Substitutions in a nanobody modelled against the ParE toxin

The target was the ParE toxin of an archaeal type II toxin-antitoxin system, parDE.

Target sequence: MFALQLSRTAQRALDKLPPNIARKIFTHLEELKRDPYRPRPLVDIAPVAGSENMYRLRVGKLRVEYEVDEKINIIKLLKIFSKKRKSDYR

Starting nanobody, numbered sequentially along the chain: QVQLQESGGGLVQPGGSLRLSCAASGLIDEILSMSWYRQAPGKERELVATTSFITGSTQYADSVKGRFTISRDNAKNTVSLQMNSLKPEDTAVYYCNLQAFVGGRFRQYWGQGTQVTVSS

Structure prediction before any mutation:
């Protein structure tokens, strides 16, 4: 099991979310803490391209980027963001 | 206002035991986890033990496995750390950490720390 650590960026993003959305994210994160590498119900994850230790968790339209530090058993949340509408790139 | 009250630190001889407690008070919507960290002088703060109030899972740093036991009392919003077979390298300030929803928002709180000194 891992403990969560939030970057300042992730904390600020989380504080801007509606409370019910924040709670939904933490339902997923509590299950992620048991095994941050294995995809499963509530844990819709993939590696971030070009990184060996960064992953992205999907929760609805939200994305949580994290890295895993196995030496100290920490999952560090780096960013929390919504996928902007397919944005101007289509 | 949420506060963490740590207790149980002190001076013990090698091989001795201590029990730390941390009680969370104030208006808390839901506790997600409580953890113990420690920091020795000149070193980074490290995770010692953690327990999830949601899943019931516990985990320990390799250096304390088999010697330390974290336990929780959901009715009192309290976590304890039973520390047995203490060694000089366990000397540090021990900090309680709370992750919880407070006022509908995720918040993290740290205690002020309690000194544990293992010395002959």
């Amino acid at each position: 099991m891992f403990a969560l650590q939030l970057s300042r960026t992730a904390q600020r993003a989380l504080d801007k979310l509606p409370p019910n959305i924040a709670r939904k994210i933490f339902t997923h994160l509590e299950e992620l803490k048991r095994d941050p590498y294995r995809p499963r119900p509530l844990v819709d994850i993939a590696p971030v391209a070009g990184s060996e230790n960064m992953y992205r968790l999907r929760v609805g339209k939200l994305r949580v980027e994290y890295e895993v530090d196995e030496k100290i058993n920490i999952i560090k949340l780096l960013k929390i963001f919504s996928k902007k509408r397919k944005s101007d790139y289509r | 206002q949420v506060q963490l009250q740590e207790s149980g630190g002190g001076l013990v001889q090698p091989g001795g035991s201590l029990r730390l407690s941390c009680a969370a008070s104030g208006l808390i919507d839901e506790i997600l986890s409580m953890s113990w960290y420690r920091q020795a002088p000149g070193k980074e703060r490290e995770l010692v033990a953690t327990t999830s109030f949601i899943t019931g899972s516990t985990q320990y740093a390799d250096s304390v496995k088999g010697r330390f036991t974290i336990s929780r009392d959901n009715a009192k919003n309290t976590v304890s750390l039973q520390m047995n077979s203490l060694k000089p390298e366990d000397t540090a300030v021990y900090y309680c950490n709370l992750q919880a929803f407070v006022g509908g928002r995720f918040r993290q709180y740290w205690g002020q720390g309690t000194q544990v000194t293992v010395s002959s």

All structures and effects were derived from computational predictions, and none was measured.

In step 1, E30D+S52L+F101Y+R105W made the predicted interaction much weaker than that of the starting nanobody, the initial reference. In that design, binder E30 (CDR1) formed a salt bridge with target R23, and S52 (CDR2) hydrogen-bonded to target E30. In CDR3, F101 lay against target A22, R23 and F26, and R105 hydrogen-bonded to the target L17 backbone. The variant could not be placed reliably, leaving its contacts unknown.

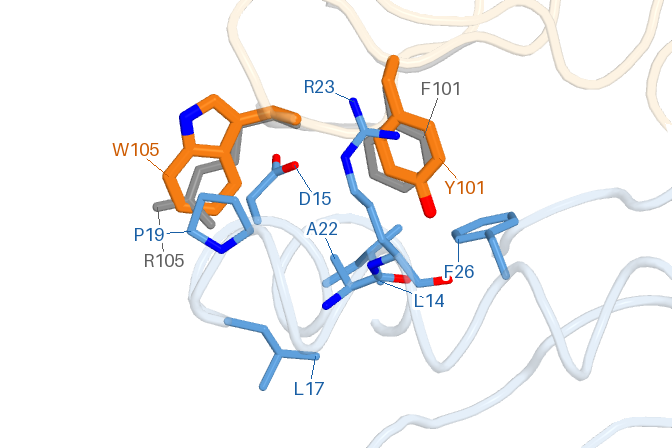
F101Y and R105W overlaid on the earlier pose near target L17, A22, R23 and F26, with old side chains gray, new ones orange and target residues blue. In every panel, a dashed line is a polar contact in that particular model; the discussion ignores those that don't recur across predictions.

In step 2, adding L32Q+S33W+R107M was expected to weaken binding greatly. Binder L32 (CDR1) had rested on target F26, S33 had grazed target K33, and R107 (CDR3) had paired with target D15. No dependable pose emerged. Glutamine is a polar partner for an aromatic ring, and methionine cannot form a salt bridge, so either may have contributed.

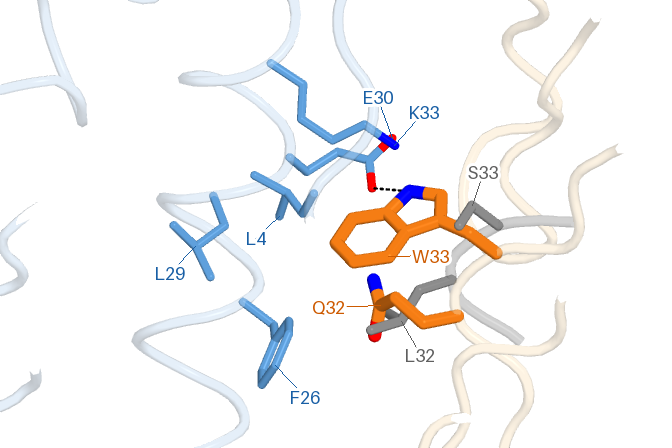
S33W and L32Q near target F26, E30 and K33.

For S52Y+Q99W+F101D+G104Y, step 3, the prediction was far worse binding. Binder Q99 (CDR3) had hydrogen-bonded to the target L4 backbone, and G104 had skimmed target P19. Three residues became bulky aromatics while the ring at 101 gave way to an acid, and the unresolved pose could not separate their effects.

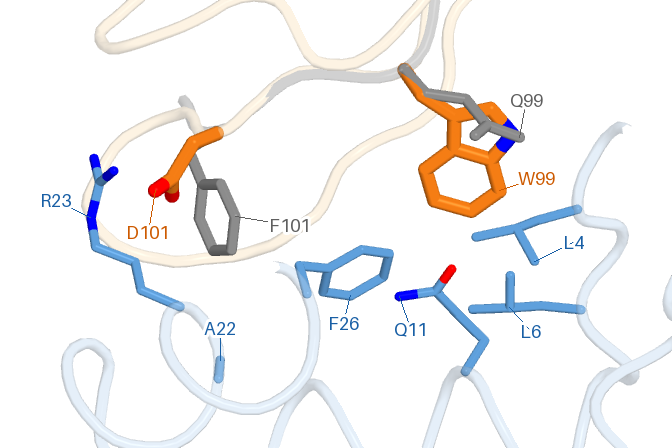
Q99W and F101D overlaid on the earlier pose near target L4, L6, R23 and F26.

Relative to the reference, S33G+I54N+R107N weakened the modelled interaction in step 4. Binder I54 (CDR2) had packed against target E30. The binding mode became uncertain, but asparagine would offer less nonpolar surface at 54 and no charge for target D15 at 107.

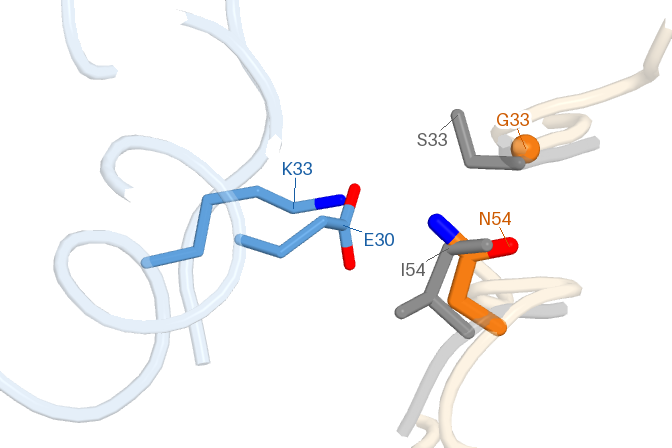
I54N and S33G near target E30 and K33.

Introducing F101P+G104D in step 5 was predicted to loosen binding severely, and no trustworthy complex was obtained. Proline restricts the backbone and glycine permits turns that other residues resist, so the pair may have distorted CDR3 beside target P19 and A22.

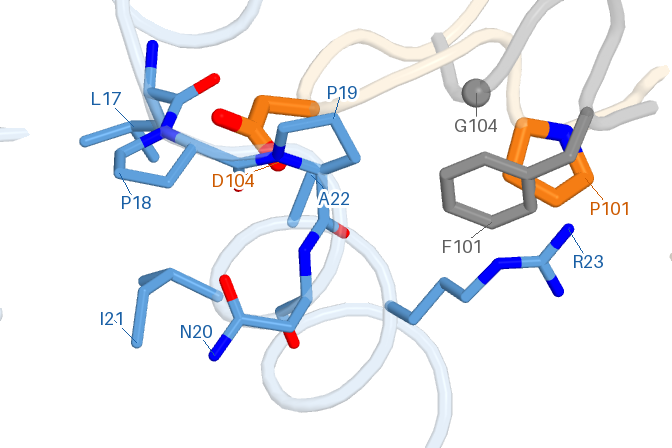
F101P and G104D overlaid on the earlier pose near target P19, A22 and R23.

The computed result for T58V+Q108Y, step 6, was much poorer binding. Binder T58 (CDR2) had made no persistent target contact, and Q108 (CDR3) had only brushed target L4. These contacts did not explain the loss, and the variant had no reliable pose.

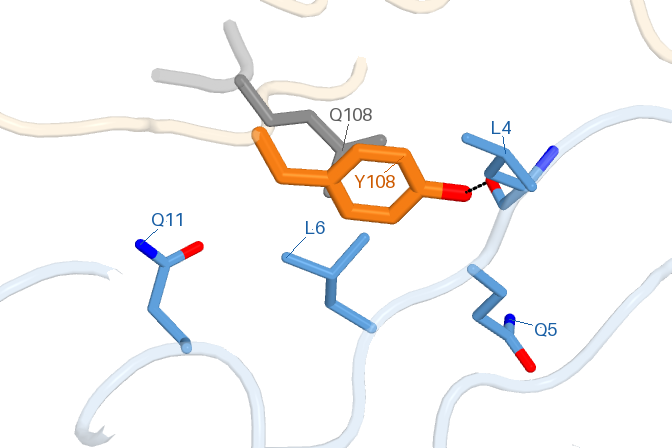
Q108Y near target L4, Q5 and L6.

In step 7, F106Q+R107I made the predicted interaction far weaker. Binder F106 (CDR3) had lain against target L6, L14 and F26, a hydrophobic patch well suited to a ring. The pose was indeterminate, plausibly because this ring and the neighbouring charge for target D15 were removed together.

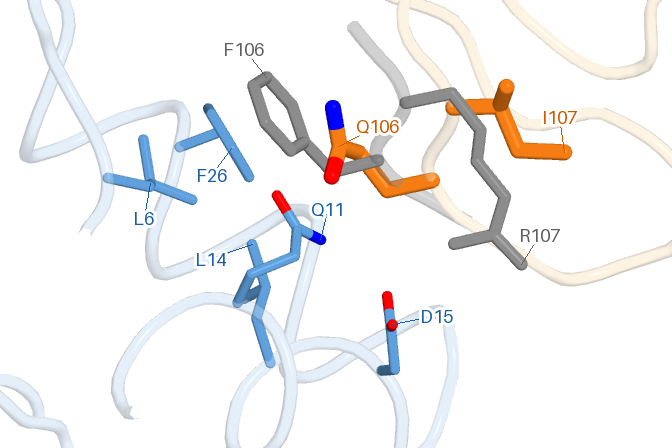
F106Q and R107I near target L6, L14, D15 and F26.

Adding F101Y+R107Y in step 8 was expected to reduce binding sharply, and the variant found no convincing placement. Binder position 101 gained only a hydroxyl, whereas 107 lost the charge that complemented target D15. The latter seemed the likelier cause, although neither was tested alone.

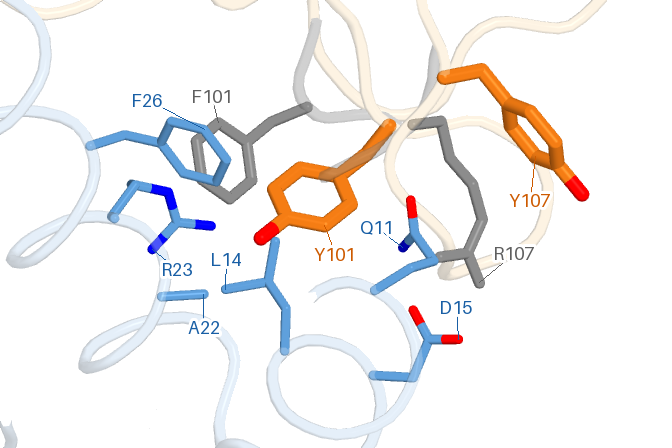
F101Y and R107Y near target D15, A22, R23 and F26.

For L32F+S57D+F106S, step 9, the forecast was far worse binding. Binder S57 (CDR2) had been at the edge of target R34, while L32 and F106 both met target F26. The new contacts could not be determined, but serine at 106 would probably leave much of the hydrophobic patch uncovered.

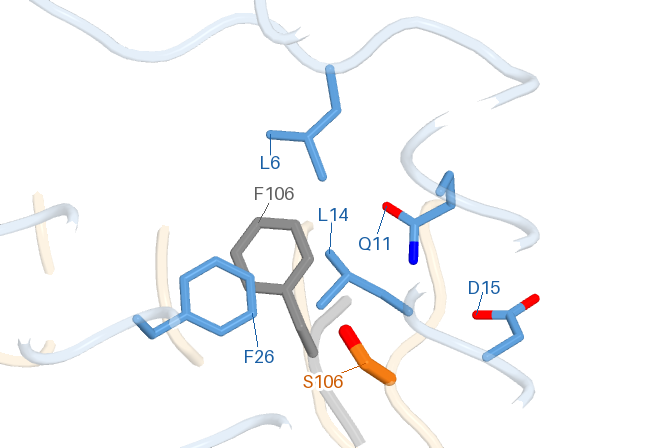
F106S near target L6, L14 and F26.

Compared with the reference, S57T+R105K made the modelled interaction much stronger in step 10. Binder T57 grazed target R34 as serine had. K105 gave up the arginine's hydrogen bond to the target L17 backbone and lay against target D15, where a positive side chain may be welcome even without a salt bridge. Binder T55 also gained packing on target E30. Both substitutions entered the new reference, with their separate effects unknown.

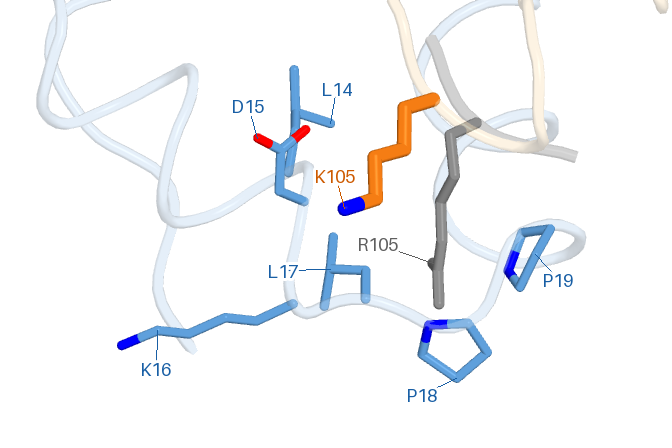
R105K near target D15, L17 and P19.

In step 11, adding F101W+F106M+R107H was predicted to weaken binding considerably. Binder W101 kept the phenylalanine's partners. M106 retained target F26 and a backbone hydrogen bond to target Q11, but traded target L6 for L14. H107 made no lasting contact, and the reference's salt bridge from binder D29 to target R23 also disappeared. Losing these charge pairs may have outweighed new framework contacts with target I72 and I74.

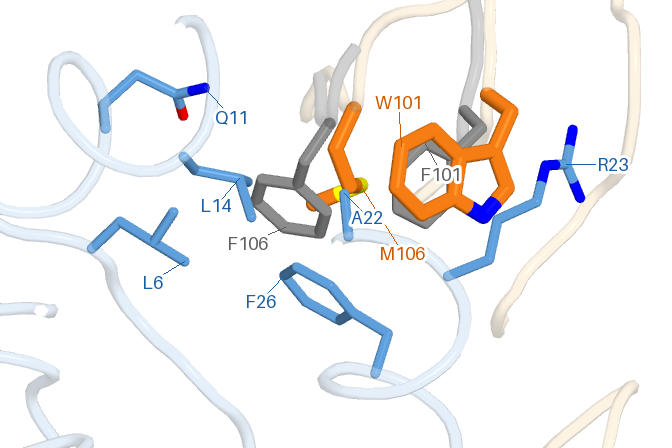
F106M and F101W near target L6, L14, R23 and F26.

The prediction for D29S+I54L+Q99E+G104S, step 12, was much worse binding. The pose shifted: binder S29 lost the salt bridge to target R23, L54 moved from target E30 to R23, and S104 grazed target D15. E99 left the target L4 backbone to meet target F26 and pair with K33. That pairing apparently did not offset the disruption, which also separated binder T50 from target M1 and F101 from target F26.

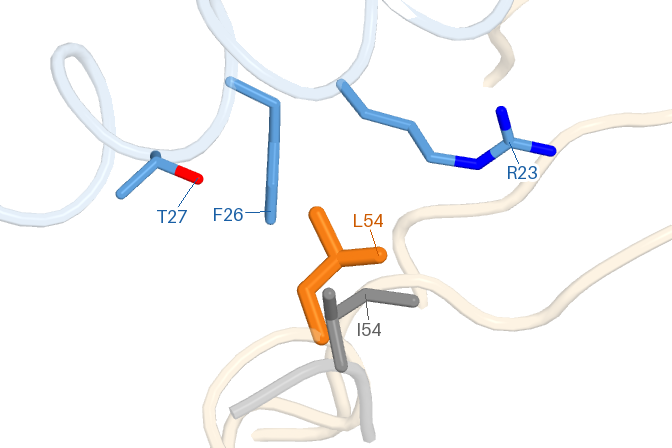
I54L near target R23, F26 and T27, with the old binder overlaid on the new pose.

In step 13, S33V+T50L+G104I+K105R made the computed interaction far weaker, with no credible pose. Binder T50 (CDR2) had packed against target M1, while S33 and G104 had only light contacts. Enlarging all three may have crowded the interface, and the effect of restoring arginine at 105 could not be isolated.

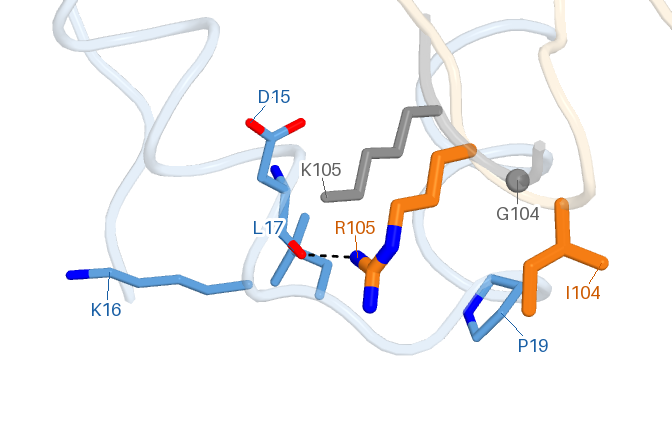
K105R and G104I near target D15, L17 and P19.

Adding L32I+I54L+F106Y in step 14 was expected to tighten binding. Binder I32 kept target F26 and added target E30, and L54 moved from target E30 onto R23 and F26. Y106 retained its predecessor's contacts and also reached target L14. Fuller hydrophobic coverage around target F26 probably compensated for losing the binder's D29 salt bridge and Q99 hydrogen bond. All three substitutions were carried forward, although I54L had also appeared in the unfavorable step 12.

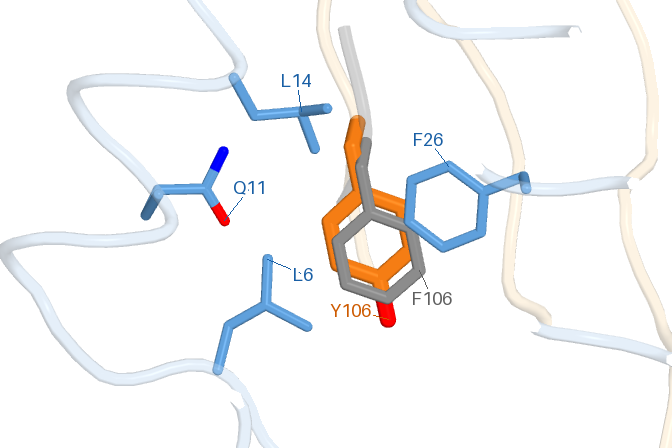
F106Y near target L6, Q11, L14 and F26.

For S33L+S52D+L54M+Y106G, step 15, the modelled outcome was far poorer binding, and the complex was poorly defined. Glycine removed the binder ring covering target L6, L14 and F26. Aspartate at 52 also put a negative charge where serine had hydrogen-bonded to target E30, inviting repulsion.

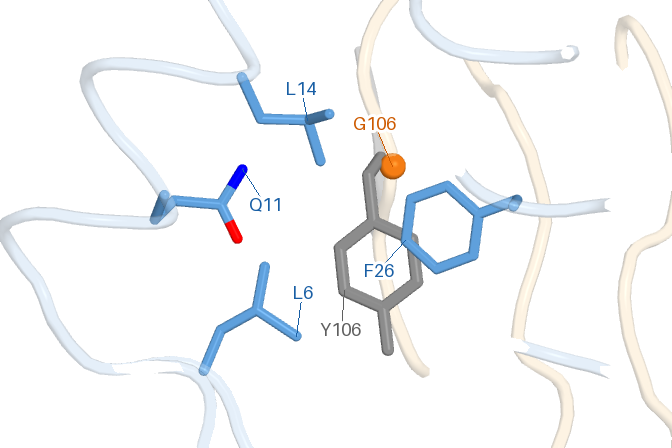
Y106G overlaid on the earlier pose near target L6, L14 and F26.

Against the reference, S33D+T58S+Q99F weakened the predicted interaction in step 16. In a shifted pose, binder F99 packed on target L4 and L6, where glutamine had only skimmed L4, and S58 made no stable contact. D33 formed a salt bridge with target K33 but sat close to target E30, and binder E44 approached target D69. These like-charge encounters may have outweighed the added packing.

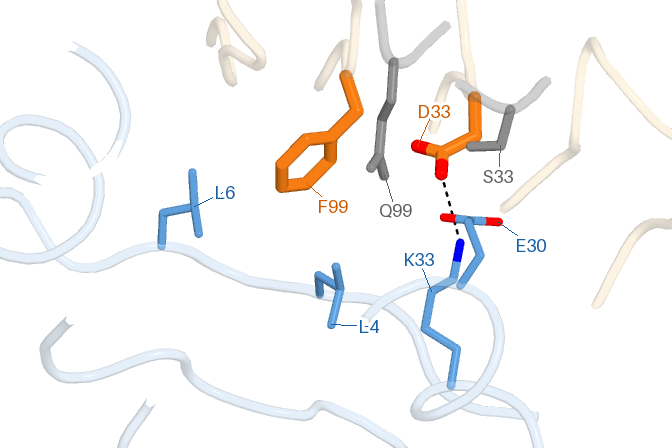
Q99F and S33D near target L4, L6, E30 and K33.

In step 17, adding T58S+Q99F+F101R+Q108F was predicted to strengthen binding. Binder F99 lay against target L6 and F26, and F108, replacing a glutamine with no steady contact, also met L6. R101 only brushed target P19, giving up the former ring's contacts, while Y106 left target L6 and gained A22 and a backbone hydrogen bond to D15. S58 grazed target R34, and binder Q59 gained a hydrogen bond to the target E30 backbone. The aromatic cover seemed to have been redistributed toward target L6. All four were retained, and since step 16 shared T58S+Q99F, the difference lay in omitting S33D, adding F101R+Q108F, or both.

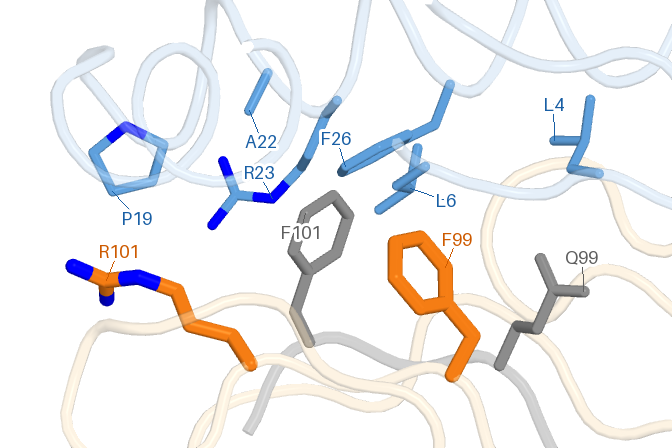
F101R and Q99F near target L6, P19 and F26.

The computed result for L54S+Q59N+K105Y, step 18, was much worse binding. Binder Q59 (CDR2) had touched target M1 and R34 and hydrogen-bonded to both the side chain and backbone of target E30. No pose could be trusted, but asparagine may have been too short to span these partners. Serine at 54 also offered little to target F26, and tyrosine removed the charge beside target D15.

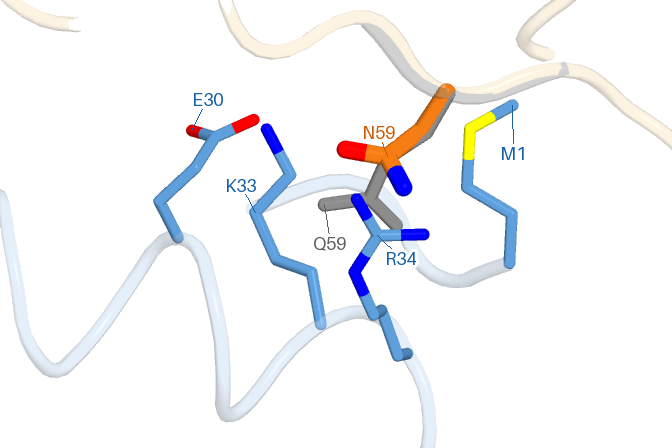
Q59N overlaid on the earlier pose near target M1, E30 and R34.

In step 19, T55A+G104L+R107V made the modelled interaction far weaker. Binder A55 lost the threonine's slight contacts with target T27 and E30, and L104 grazed target D15 much as glycine had. V107 lost both the packing on target Q11 and the salt bridge with D15, the most evident explanation, although binder E30 also stopped packing on target R23.

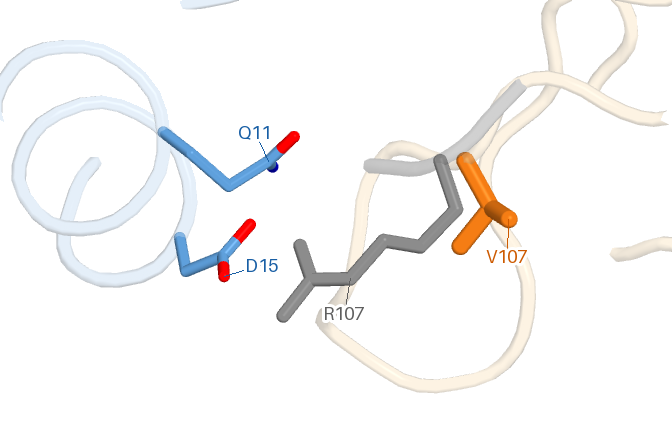
R107V near target Q11 and D15.

The best design was that of step 17, which carried L32I+I54L+S57T+T58S+Q99F+F101R+R105K+F106Y+Q108F. It had a confidently modelled interface and was predicted to bind far better than the starting nanobody.

Final sequence: QVQLQESGGGLVQPGGSLRLSCAASGLIDEIISMSWYRQAPGKERELVATTSFLTGTSQYADSVKGRFTISRDNAKNTVSLQMNSLKPEDTAVYYCNLFARVGGKYRFYWGQGTQVTVSS

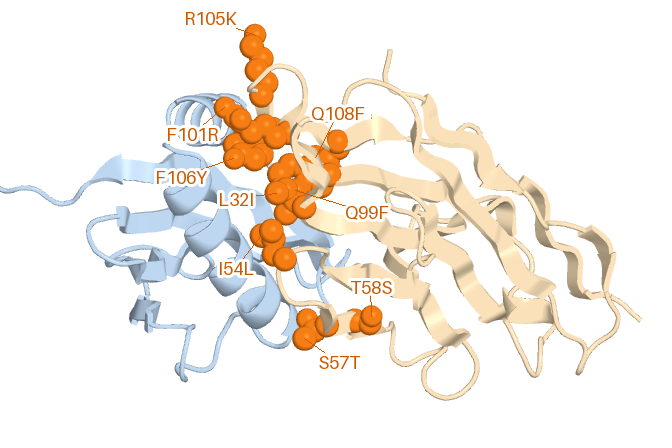
The whole final complex, with the target pale blue, the binder pale orange and side chains that differ from the start as orange spheres.

Overall, the predictions favored hydrophobic cover of target L6, L14 and F26, supplied by aromatic residues at binder positions 99, 106 and 108 and aliphatic ones at 32 and 54. A ring at 101 was dispensable once 99 and 108 were phenylalanine. Around this core, they favored binder R107 and K105 beside target D15, binder E30 paired with target R23, and neutral, polar S52 and Q59 against target E30. Framework residues Y37 and L47 rested on target A3, with L47 also meeting M1.

The predictions disfavored nonaromatic residues at binder position 106, any tested replacement of R107, and acidic side chains near target E30. Every variant that replaced binder S33, S52 or G104 also fared worse. Because substitutions were always combined, these preferences remained inferences about individual positions.